Substitutions in a nanobody against antibiotic biosynthesis monooxygenase

The target was antibiotic biosynthesis monooxygenase from Burkholderiales: MPNASASDPAAPVFRVDKFVVPAEALPEVIAQIKRVHTILEKVPGCLRRRVLSQTGGAGEFNVINYIEWASADAIAAAVQLVQQQFEHEGFDPAAFMKQLGVRADMGFYSEV

The starting binder was this nanobody, numbered sequentially along its chain: EVQLVESGGGLVQAGGSLRLSCVASGIPLSTNVTAWYRQPPGNERDWVATIFRDNTYYADSVKGRFTVSRDNAKNTLYLQMNSLEPEDTATYYCWDYNSLIWGQGTLVTVSS

In silico complex, binder last:
């Protein structure tokens, strides 16, 4: 099976972040993810955004951030904008997750 | 544990060249969005260049003078800086979007 879409800069890219969020931190974490989504909805090539909460199953991850990008170029541009906004606001996402006890498994995916 | 370590900073005359390195451990750089930022004295960190898969992106202020590249075998990100100007004086940071980790920085001073 060829994996050309993984190296093709024009191929869709999927960002999937899986979180273990303590119950008391859920509103704050979800609100922060939605704030980032508000920034991203104006970025060309951000095709779809979802914040998912676990409603069943035995899996440990209870929150998922899902973002669909039209291309690698689109995600590279968006990352720069989000990081610049974080810097302007003095927001440190790694420290935020650590302070709230959030564990994360974050990654990029391609359709197969 | 994810770690990014920058090196190669120093004092250089205007018009000169310098090559920065960022060695990563705990993550593969080959599939991540990885970037160089710089923080001039007393200012916020500014975006410089990004590499994602096989594509590179540059701030307007450095286009044509700086080149970002990656050596996957050494898991090392590079920034080749040519035609340096005093305005390029800053601490340069390596940053990885997937892990949200910053390096500790390497100081570049460009003298007139």
């Amino acid at each position: 099976m060829p994996n050309a879409s993984a190296s093709d800069p024009a191929a869709p890219v999927f960002r999937v972040d899986k979180f273990v969020v303590p119950a008391e931190a859920l509103p704050e974490v979800i609100a922060q993810i939605k704030r980032v989504h508000t920034i991203l909805e104006k970025v060309p090539g951000c095709l779809r955004r979802r914040v998912l909460s676990q409603t069943g199953g035995a899996g440990e991850f209870n929150v998922i951030n899902y973002i669909e990008w039209a291309s690698a170029d689109a995600i590279a541009a968006a990352v720069q904008l989000v990081q610049q906004q974080f810097e302007h606001e003095g927001f440190d996402p790694a420290a935020f997750m650590k302070q709230l006890g959030v564990r994360a498994d974050m990654g990029f995916y391609s359709e197969v | 544990e994810v770690q990014l370590v920058e090196s190669g900073g120093g004092l250089v005359q205007a018009g000169g060249s310098l090559r920065l390195s960022c060695v990563a451990s705990g993550i593969p750089l080959s599939t991540n969005v990885t970037a160089w930022y710089r923080q001039p004295p007393g200012n916020e960190r500014d975006w410089v260049a990004t590499i994602f898969r096989d594509n590179t992106y540059y701030a307007d202020s450095v286009k044509g003078r700086f080149t970002v590249s990656r050596d996957n075998a050494k898991n090392t990100l590079y920034l080749q800086m040519n035609s340096l100007e005093p305005e390029d004086t800053a601490t340069y940071y390596c940053w990885d979007y997937n892990s949200l980790i910053w390096g500790q920085g390497t100081l570049v001073t460009v003298s007139s």

No experiment stands behind the structures or binding outcomes described here; all are computed predictions.

Trial 1 paired p.Phe52Gln in the binder's CDR2 with p.Leu100Ile in CDR3, and predicted binding went sharply downward. Phe52 had rested against target Ala72, Ile75 and Phe108, and binder Leu100 against target Pro93 and Met106. The variant could not be placed reliably, so its contacts were unknown. A polar amide may have suited the first of these nonpolar patches poorly, but the trial could not separate the two substitutions. The starting design remained the parent sequence, the best so far and the basis for the next trial.

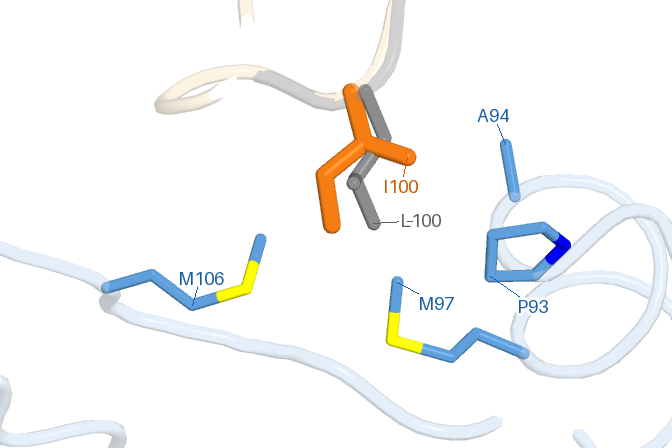
The p.Leu100Ile substitution, laid onto the parent's pose near target Pro93 and Met106, with the old side chain gray, the new one orange and target residues blue. In every panel, a dashed line is a polar contact in that particular model; the text goes by what most predictions agree on, which may be fewer bonds.

In trial 2, the likely effect of p.Asn98Lys in CDR3 was weaker predicted binding. Asn98 had formed a hydrogen bond with target Arg15, whereas lysine lay against target Met106. Binder Tyr97 picked up a hydrogen bond to that arginine, but this did not compensate. An added positive charge near the arginine was a plausible cost.

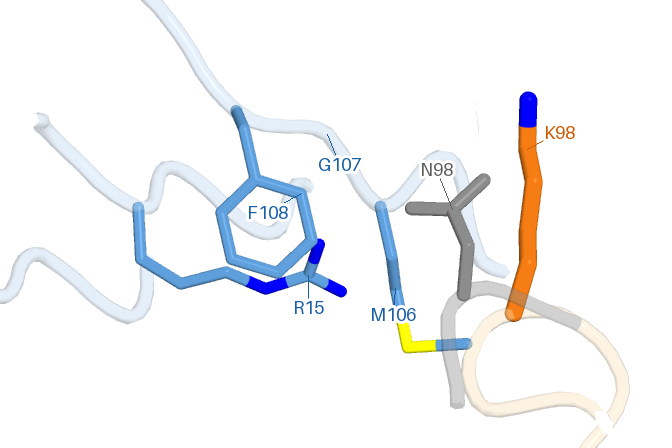
The p.Asn98Lys substitution beside target Arg15 and Met106.

With p.Asn98Met in place in trial 3, the binder was predicted to roughly match the parent sequence, which was retained. Methionine gave up the hydrogen bond but touched target Arg15, Met106, Gly107 and Phe108, while binder Tyr97 again bonded to the arginine. Broader contact from an uncharged side chain apparently balanced the loss.

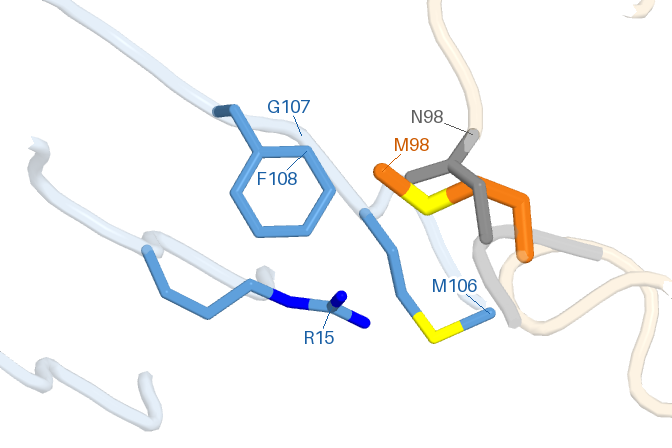
The p.Asn98Met substitution with target Arg15, Met106, Gly107 and Phe108.

Trial 4 combined p.Tyr57Glu in CDR2 with p.Asn98His and was flagged for a large predicted affinity loss. Tyr57 had hydrogen-bonded to target Asp73 and lain against both it and Ala76. No dependable pose emerged for the variant. Glutamate might have been repelled by the aspartate, although the histidine could also have contributed.

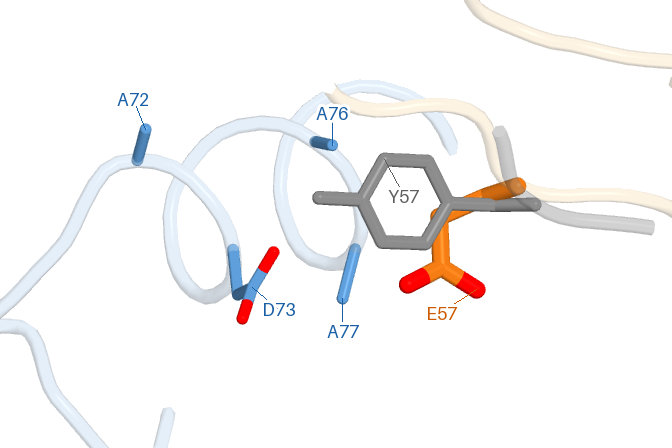
The p.Tyr57Glu substitution near target Asp73 and Ala76.

Trial 5 made p.Tyr57Thr alone, and the direction of predicted binding was downward. The short threonine only grazed target Ala76, and losing the tyrosine's contacts with target Asp73 without replacement probably mattered. A salt bridge between binder framework residue Arg45 and target Glu87 also disappeared.

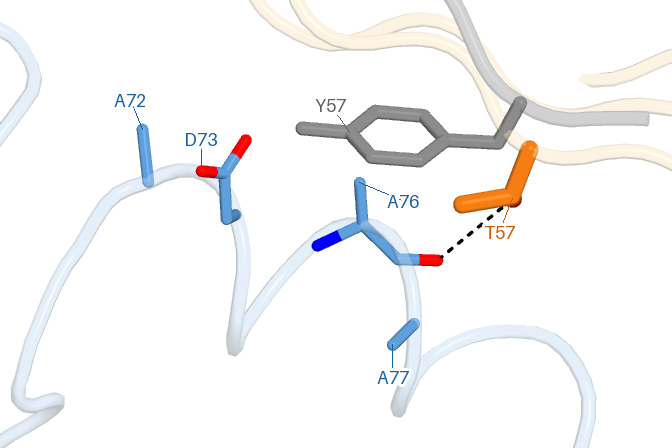
The p.Tyr57Thr substitution beside target Asp73 and Ala76.

In trial 6, the expected effect of p.Phe52Asp was much weaker binding. The variant had no trustworthy pose, but this time a single substitution was responsible. The nonpolar patch of target Ala72, Ile75 and Phe108 had suited an aromatic ring. Aspartate would cover less of it, and removing water from a charge is costly when no polar partner is available.

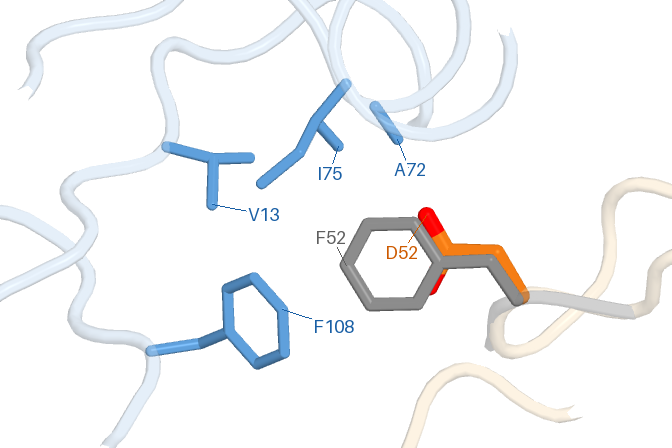
The p.Phe52Asp substitution, laid onto the parent's pose among target Val13, Ala72, Ile75 and Phe108.

With p.Asn55Leu in CDR2 in trial 7, the binder was predicted to underperform the parent sequence. Asn55 had only brushed target Pro9 and Ala72, while leucine settled against both and against Asp73. However, binder Arg45 lost its salt bridge to target Glu87, and binder Arg53 lost its hydrogen bond to the backbone of target Ala6. These losses, or a nonpolar group crowding the aspartate, may have outweighed the added contact.

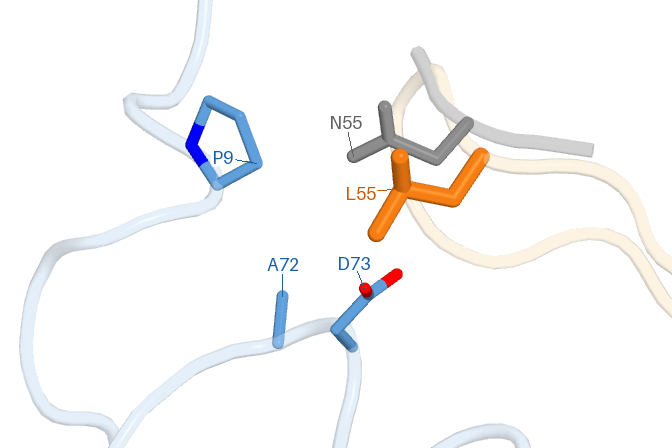
The p.Asn55Leu substitution with target Pro9, Ala72 and Asp73.

Trial 8, p.Leu100Arg, was flagged as making little difference to predicted affinity, and it was not kept. Arginine retained the contact with target Pro93, lost the one with Met106 and brought its charge close to target Arg15. Binder Arg53 also lost its bond to target Ala6. These changes looked unfavorable and did not explain the neutral outcome.

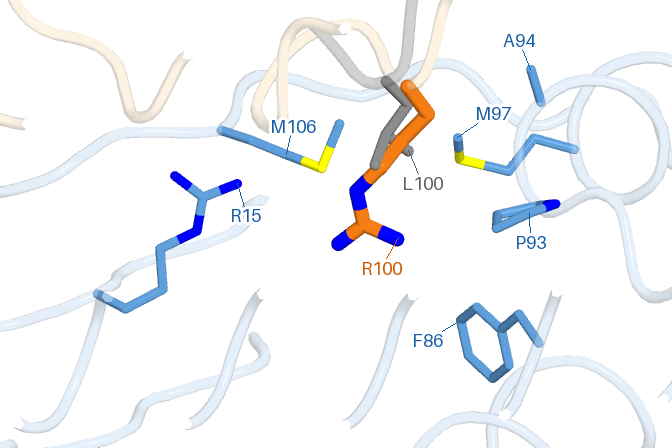
The p.Leu100Arg substitution near target Arg15, Pro93 and Met106.

Trial 9 introduced p.Tyr57Leu, and predicted binding moved in neither direction appreciably, so the parent sequence stood. Leucine touched target Ala77 instead of Asp73 and Ala76, while binder Asn55 took over hydrogen bonding to the aspartate. That handover, not seen with threonine, suggested that the bond could come from either binder position.

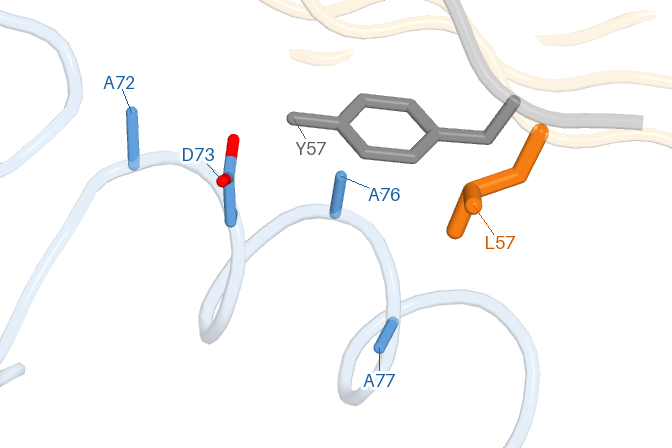
The p.Tyr57Leu substitution beside target Asp73, Ala76 and Ala77.

In trial 10, the likely effect of p.Leu100Phe was stronger predicted binding. Phenylalanine kept the leucine's contacts with target Pro93 and Met106 and also reached Met97. Aromatic rings pack well against proline and methionine, and the larger side chain probably filled this nonpolar surface more completely. The variant became the parent sequence.

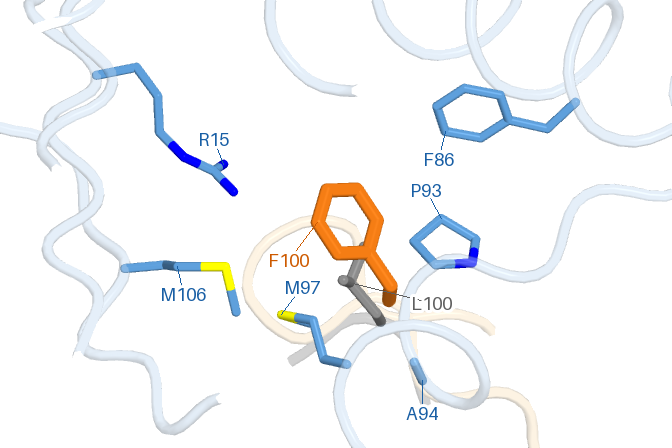
The p.Leu100Phe substitution among target Pro93, Met97 and Met106.

With p.Asn98Glu added in trial 11, the binder was predicted to fall behind the new parent sequence. In that parent, Asn98 lay against target Phe108, whereas glutamate touched target Met106 and formed no salt bridge with nearby Arg15. Both charges had now fared poorly at binder position 98 while methionine was tolerated, suggesting a preference for a neutral side chain.

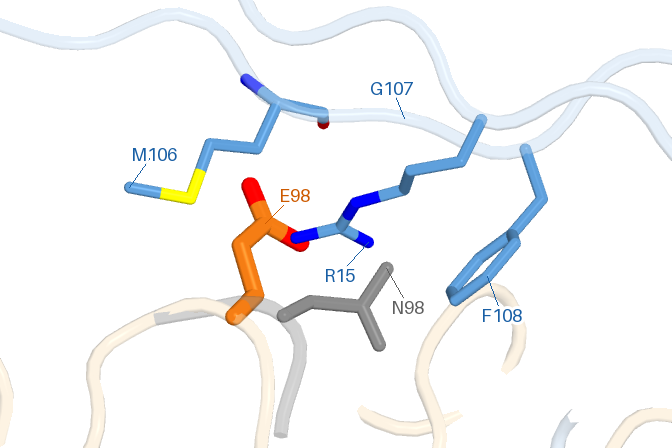
The p.Asn98Glu substitution with target Arg15, Met106 and Phe108.

Trial 12, p.Tyr97Glu in CDR3, was flagged for a predicted affinity gain. Tyrosine had leaned on target Arg15, Val79 and Phe108. Glutamate kept the Val79 contact and formed a salt bridge with Arg15, the probable source of the benefit. Binder Asn98 also exchanged its contact with target Phe108 for a hydrogen bond to the backbone of target Met106. The same acid had found no partner one position along, so placement seemed to matter as much as charge. The substitution joined Phe100 in the parent sequence.

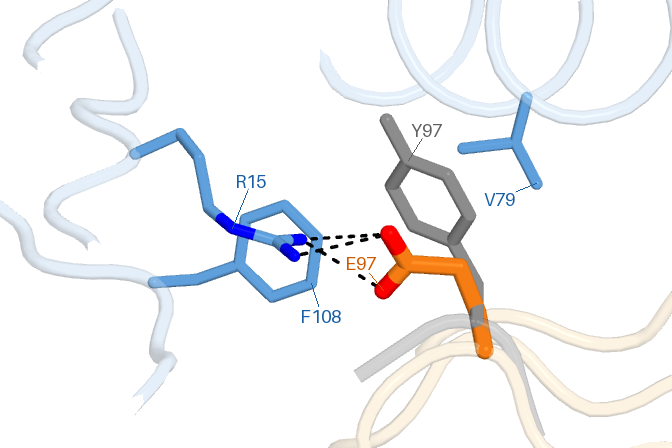
The p.Tyr97Glu substitution beside target Arg15, Val79 and Phe108.

Trial 13 made p.Arg53Glu in CDR2, and predicted binding went steeply downward. Arg53 had been resting on target Val13. Glutamate touched target Ala6 instead, and binder Asn98 lost its bond to the target Met106 backbone. A negative charge may have been unwelcome here, but the contacts did not fully explain so large a drop.

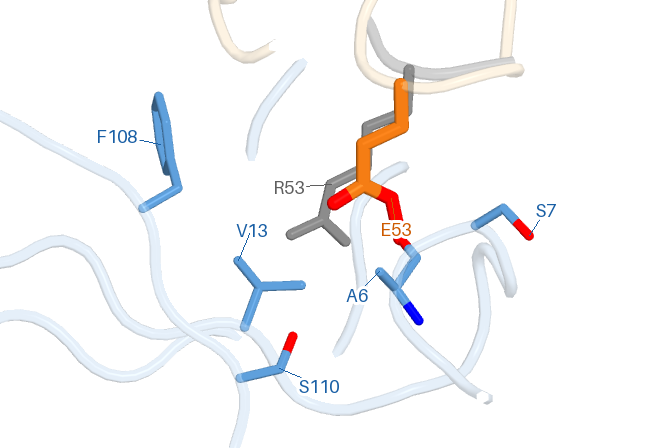
The p.Arg53Glu substitution near target Ala6 and Val13.

In trial 14, the expected effect of p.Phe100Val was weaker binding. Valine touched only target Ala94, giving up Pro93, Met97 and Met106, and binder Asn98 again lost its hydrogen bond. A new backbone hydrogen bond between binder Arg45 and target Glu87 did not make up the difference. Binder position 100 appeared to reward reach as well as nonpolar character.

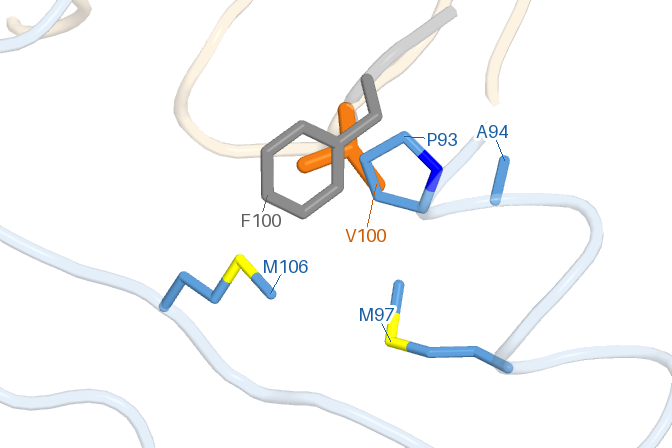
The p.Phe100Val substitution with target Pro93, Ala94, Met97 and Met106.

With p.Arg53Leu in place in trial 15, the binder was predicted to perform about as well as the parent sequence, which stayed unchanged. Leucine lost the contact with target Val13 and made no lasting one of its own. The arginine therefore seemed dispensable, and the drop in trial 13 more likely came from introducing glutamate than from removing arginine.

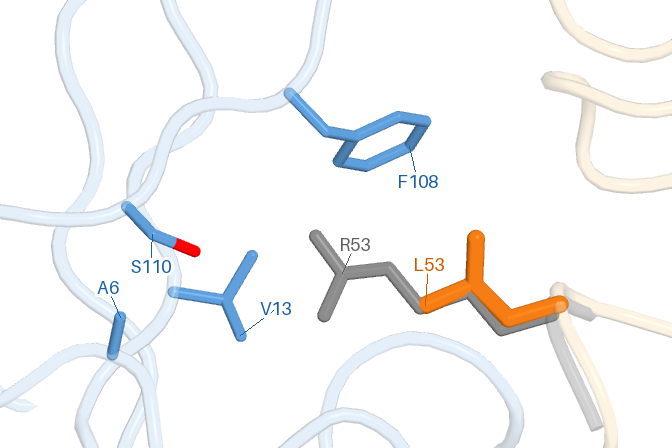
The p.Arg53Leu substitution near target Ala6, Val13 and Ser110.

Trial 16 paired p.Glu97His with p.Phe100Met and was flagged for a large loss of computed affinity. Histidine lay against target Val79 and Phe108 without the salt bridge to Arg15, and methionine kept target Pro93 and Met106 but missed Met97. Binder Asn98 traded its hydrogen bond for contact with target Phe108. The contacts gained in trials 10 and 12 were thus undone together, and neither substitution could be blamed alone.

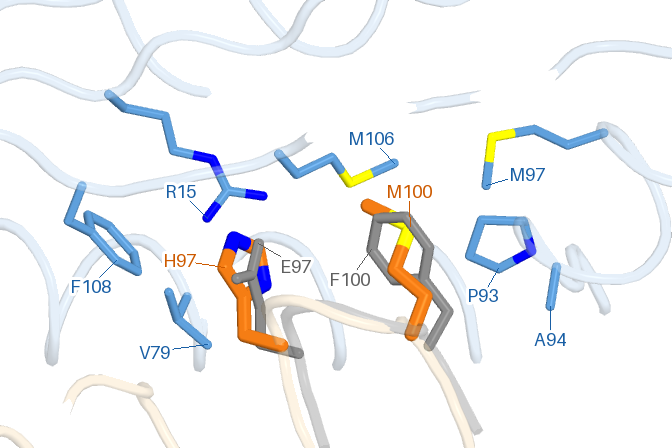
The p.Glu97His and p.Phe100Met substitutions with target Arg15, Val79, Pro93, Met97, Met106 and Phe108.

Trial 17 combined p.Asn55Ser with p.Tyr57Ala, and the direction of predicted binding was upward. Where Asn55 had only skimmed the target, serine sat against target Ala72 and Asp73 and hydrogen-bonded to both the backbone and side chain of the aspartate. Alanine gave up the tyrosine's bond to that residue and lay against target Ala76 and Ala77. Binder Thr50 gained contact with target Ala76, while binder Glu97 lost contact with target Val79. Smaller side chains may have let CDR2 settle closer to this helix, although neither substitution was tested alone. Both entered the parent sequence.

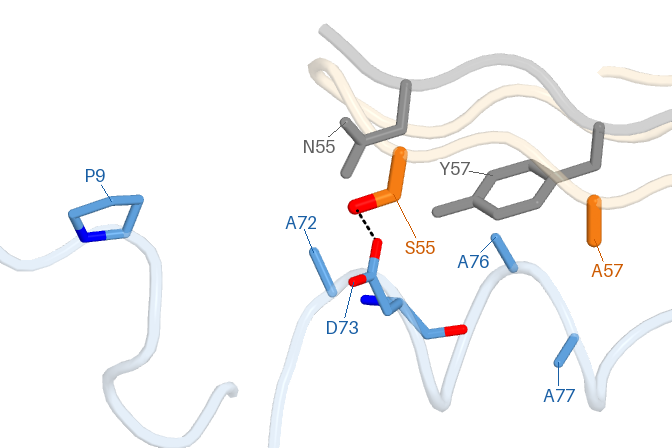
The p.Asn55Ser and p.Tyr57Ala substitutions beside target Ala72, Asp73, Ala76 and Ala77.

In trial 18, the likely effect of p.Glu97Leu was far weaker predicted binding, and it was not kept. Leucine touched target Arg15 and Val79 and made a backbone hydrogen bond to the arginine, but the salt bridge was gone. Binder Asn98 also bonded to the arginine, and binder Ala57 lost contact with target Ala77. Neutral contacts apparently could not replace the charge pair.

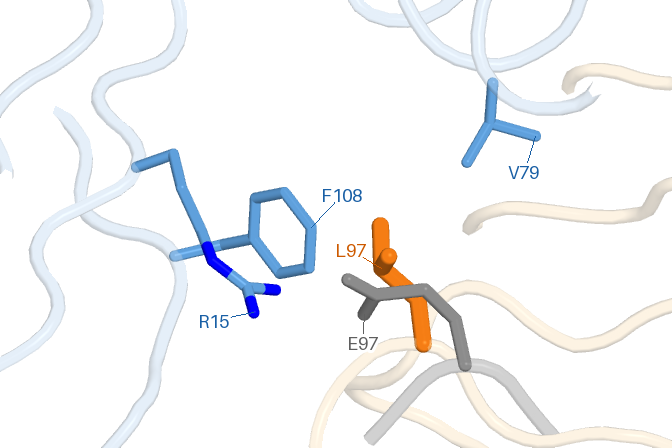
The p.Glu97Leu substitution with target Arg15, Val79 and Phe108.

The best design overall carried p.Asn55Ser, p.Tyr57Ala, p.Tyr97Glu and p.Leu100Phe. It was predicted to bind far better than the starting design, with a confidently modelled interface.

Its sequence was: EVQLVESGGGLVQAGGSLRLSCVASGIPLSTNVTAWYRQPPGNERDWVATIFRDSTAYADSVKGRFTVSRDNAKNTLYLQMNSLEPEDTATYYCWDENSFIWGQGTLVTVSS

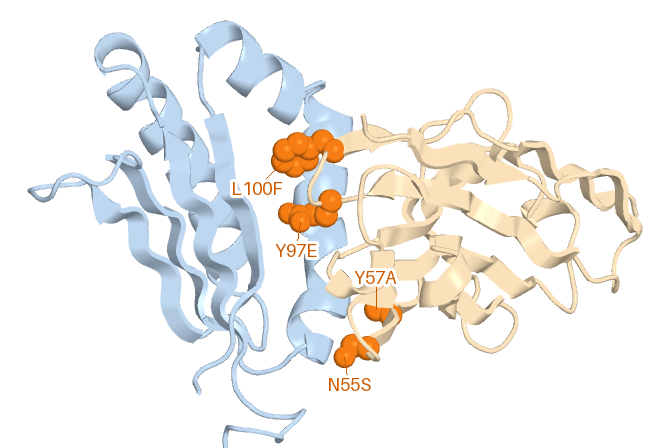
The whole final complex, with the target pale blue, the binder pale orange and side chains that differ from the start as orange spheres.

For this target, the predictions favored a binder with two aromatic anchors and a well-placed acid. Binder Phe52 covered target Val13, Ala72, Ile75 and Phe108, binder Phe100 covered target Pro93, Ala94, Met97 and Met106, and binder Glu97 paired with target Arg15. They also favored a small hydrogen-bonding residue at binder position 55, facing target Asp73, together with alanine at 57, and a neutral residue such as asparagine at 98. Binder Val33, Tyr37, Trp47, Trp95 and Trp102 lined the target helix from Val79 to Gln84, and binder Arg45 paired with target Glu87, though none of these positions was varied.

The predictions argued against an acid at binder position 52 or 53, leucine at 55, either charge at 98, a short side chain such as valine at 100, and removing the acid at 97. They also discouraged shrinking position 57 unless another binder residue took over the hydrogen bond to target Asp73.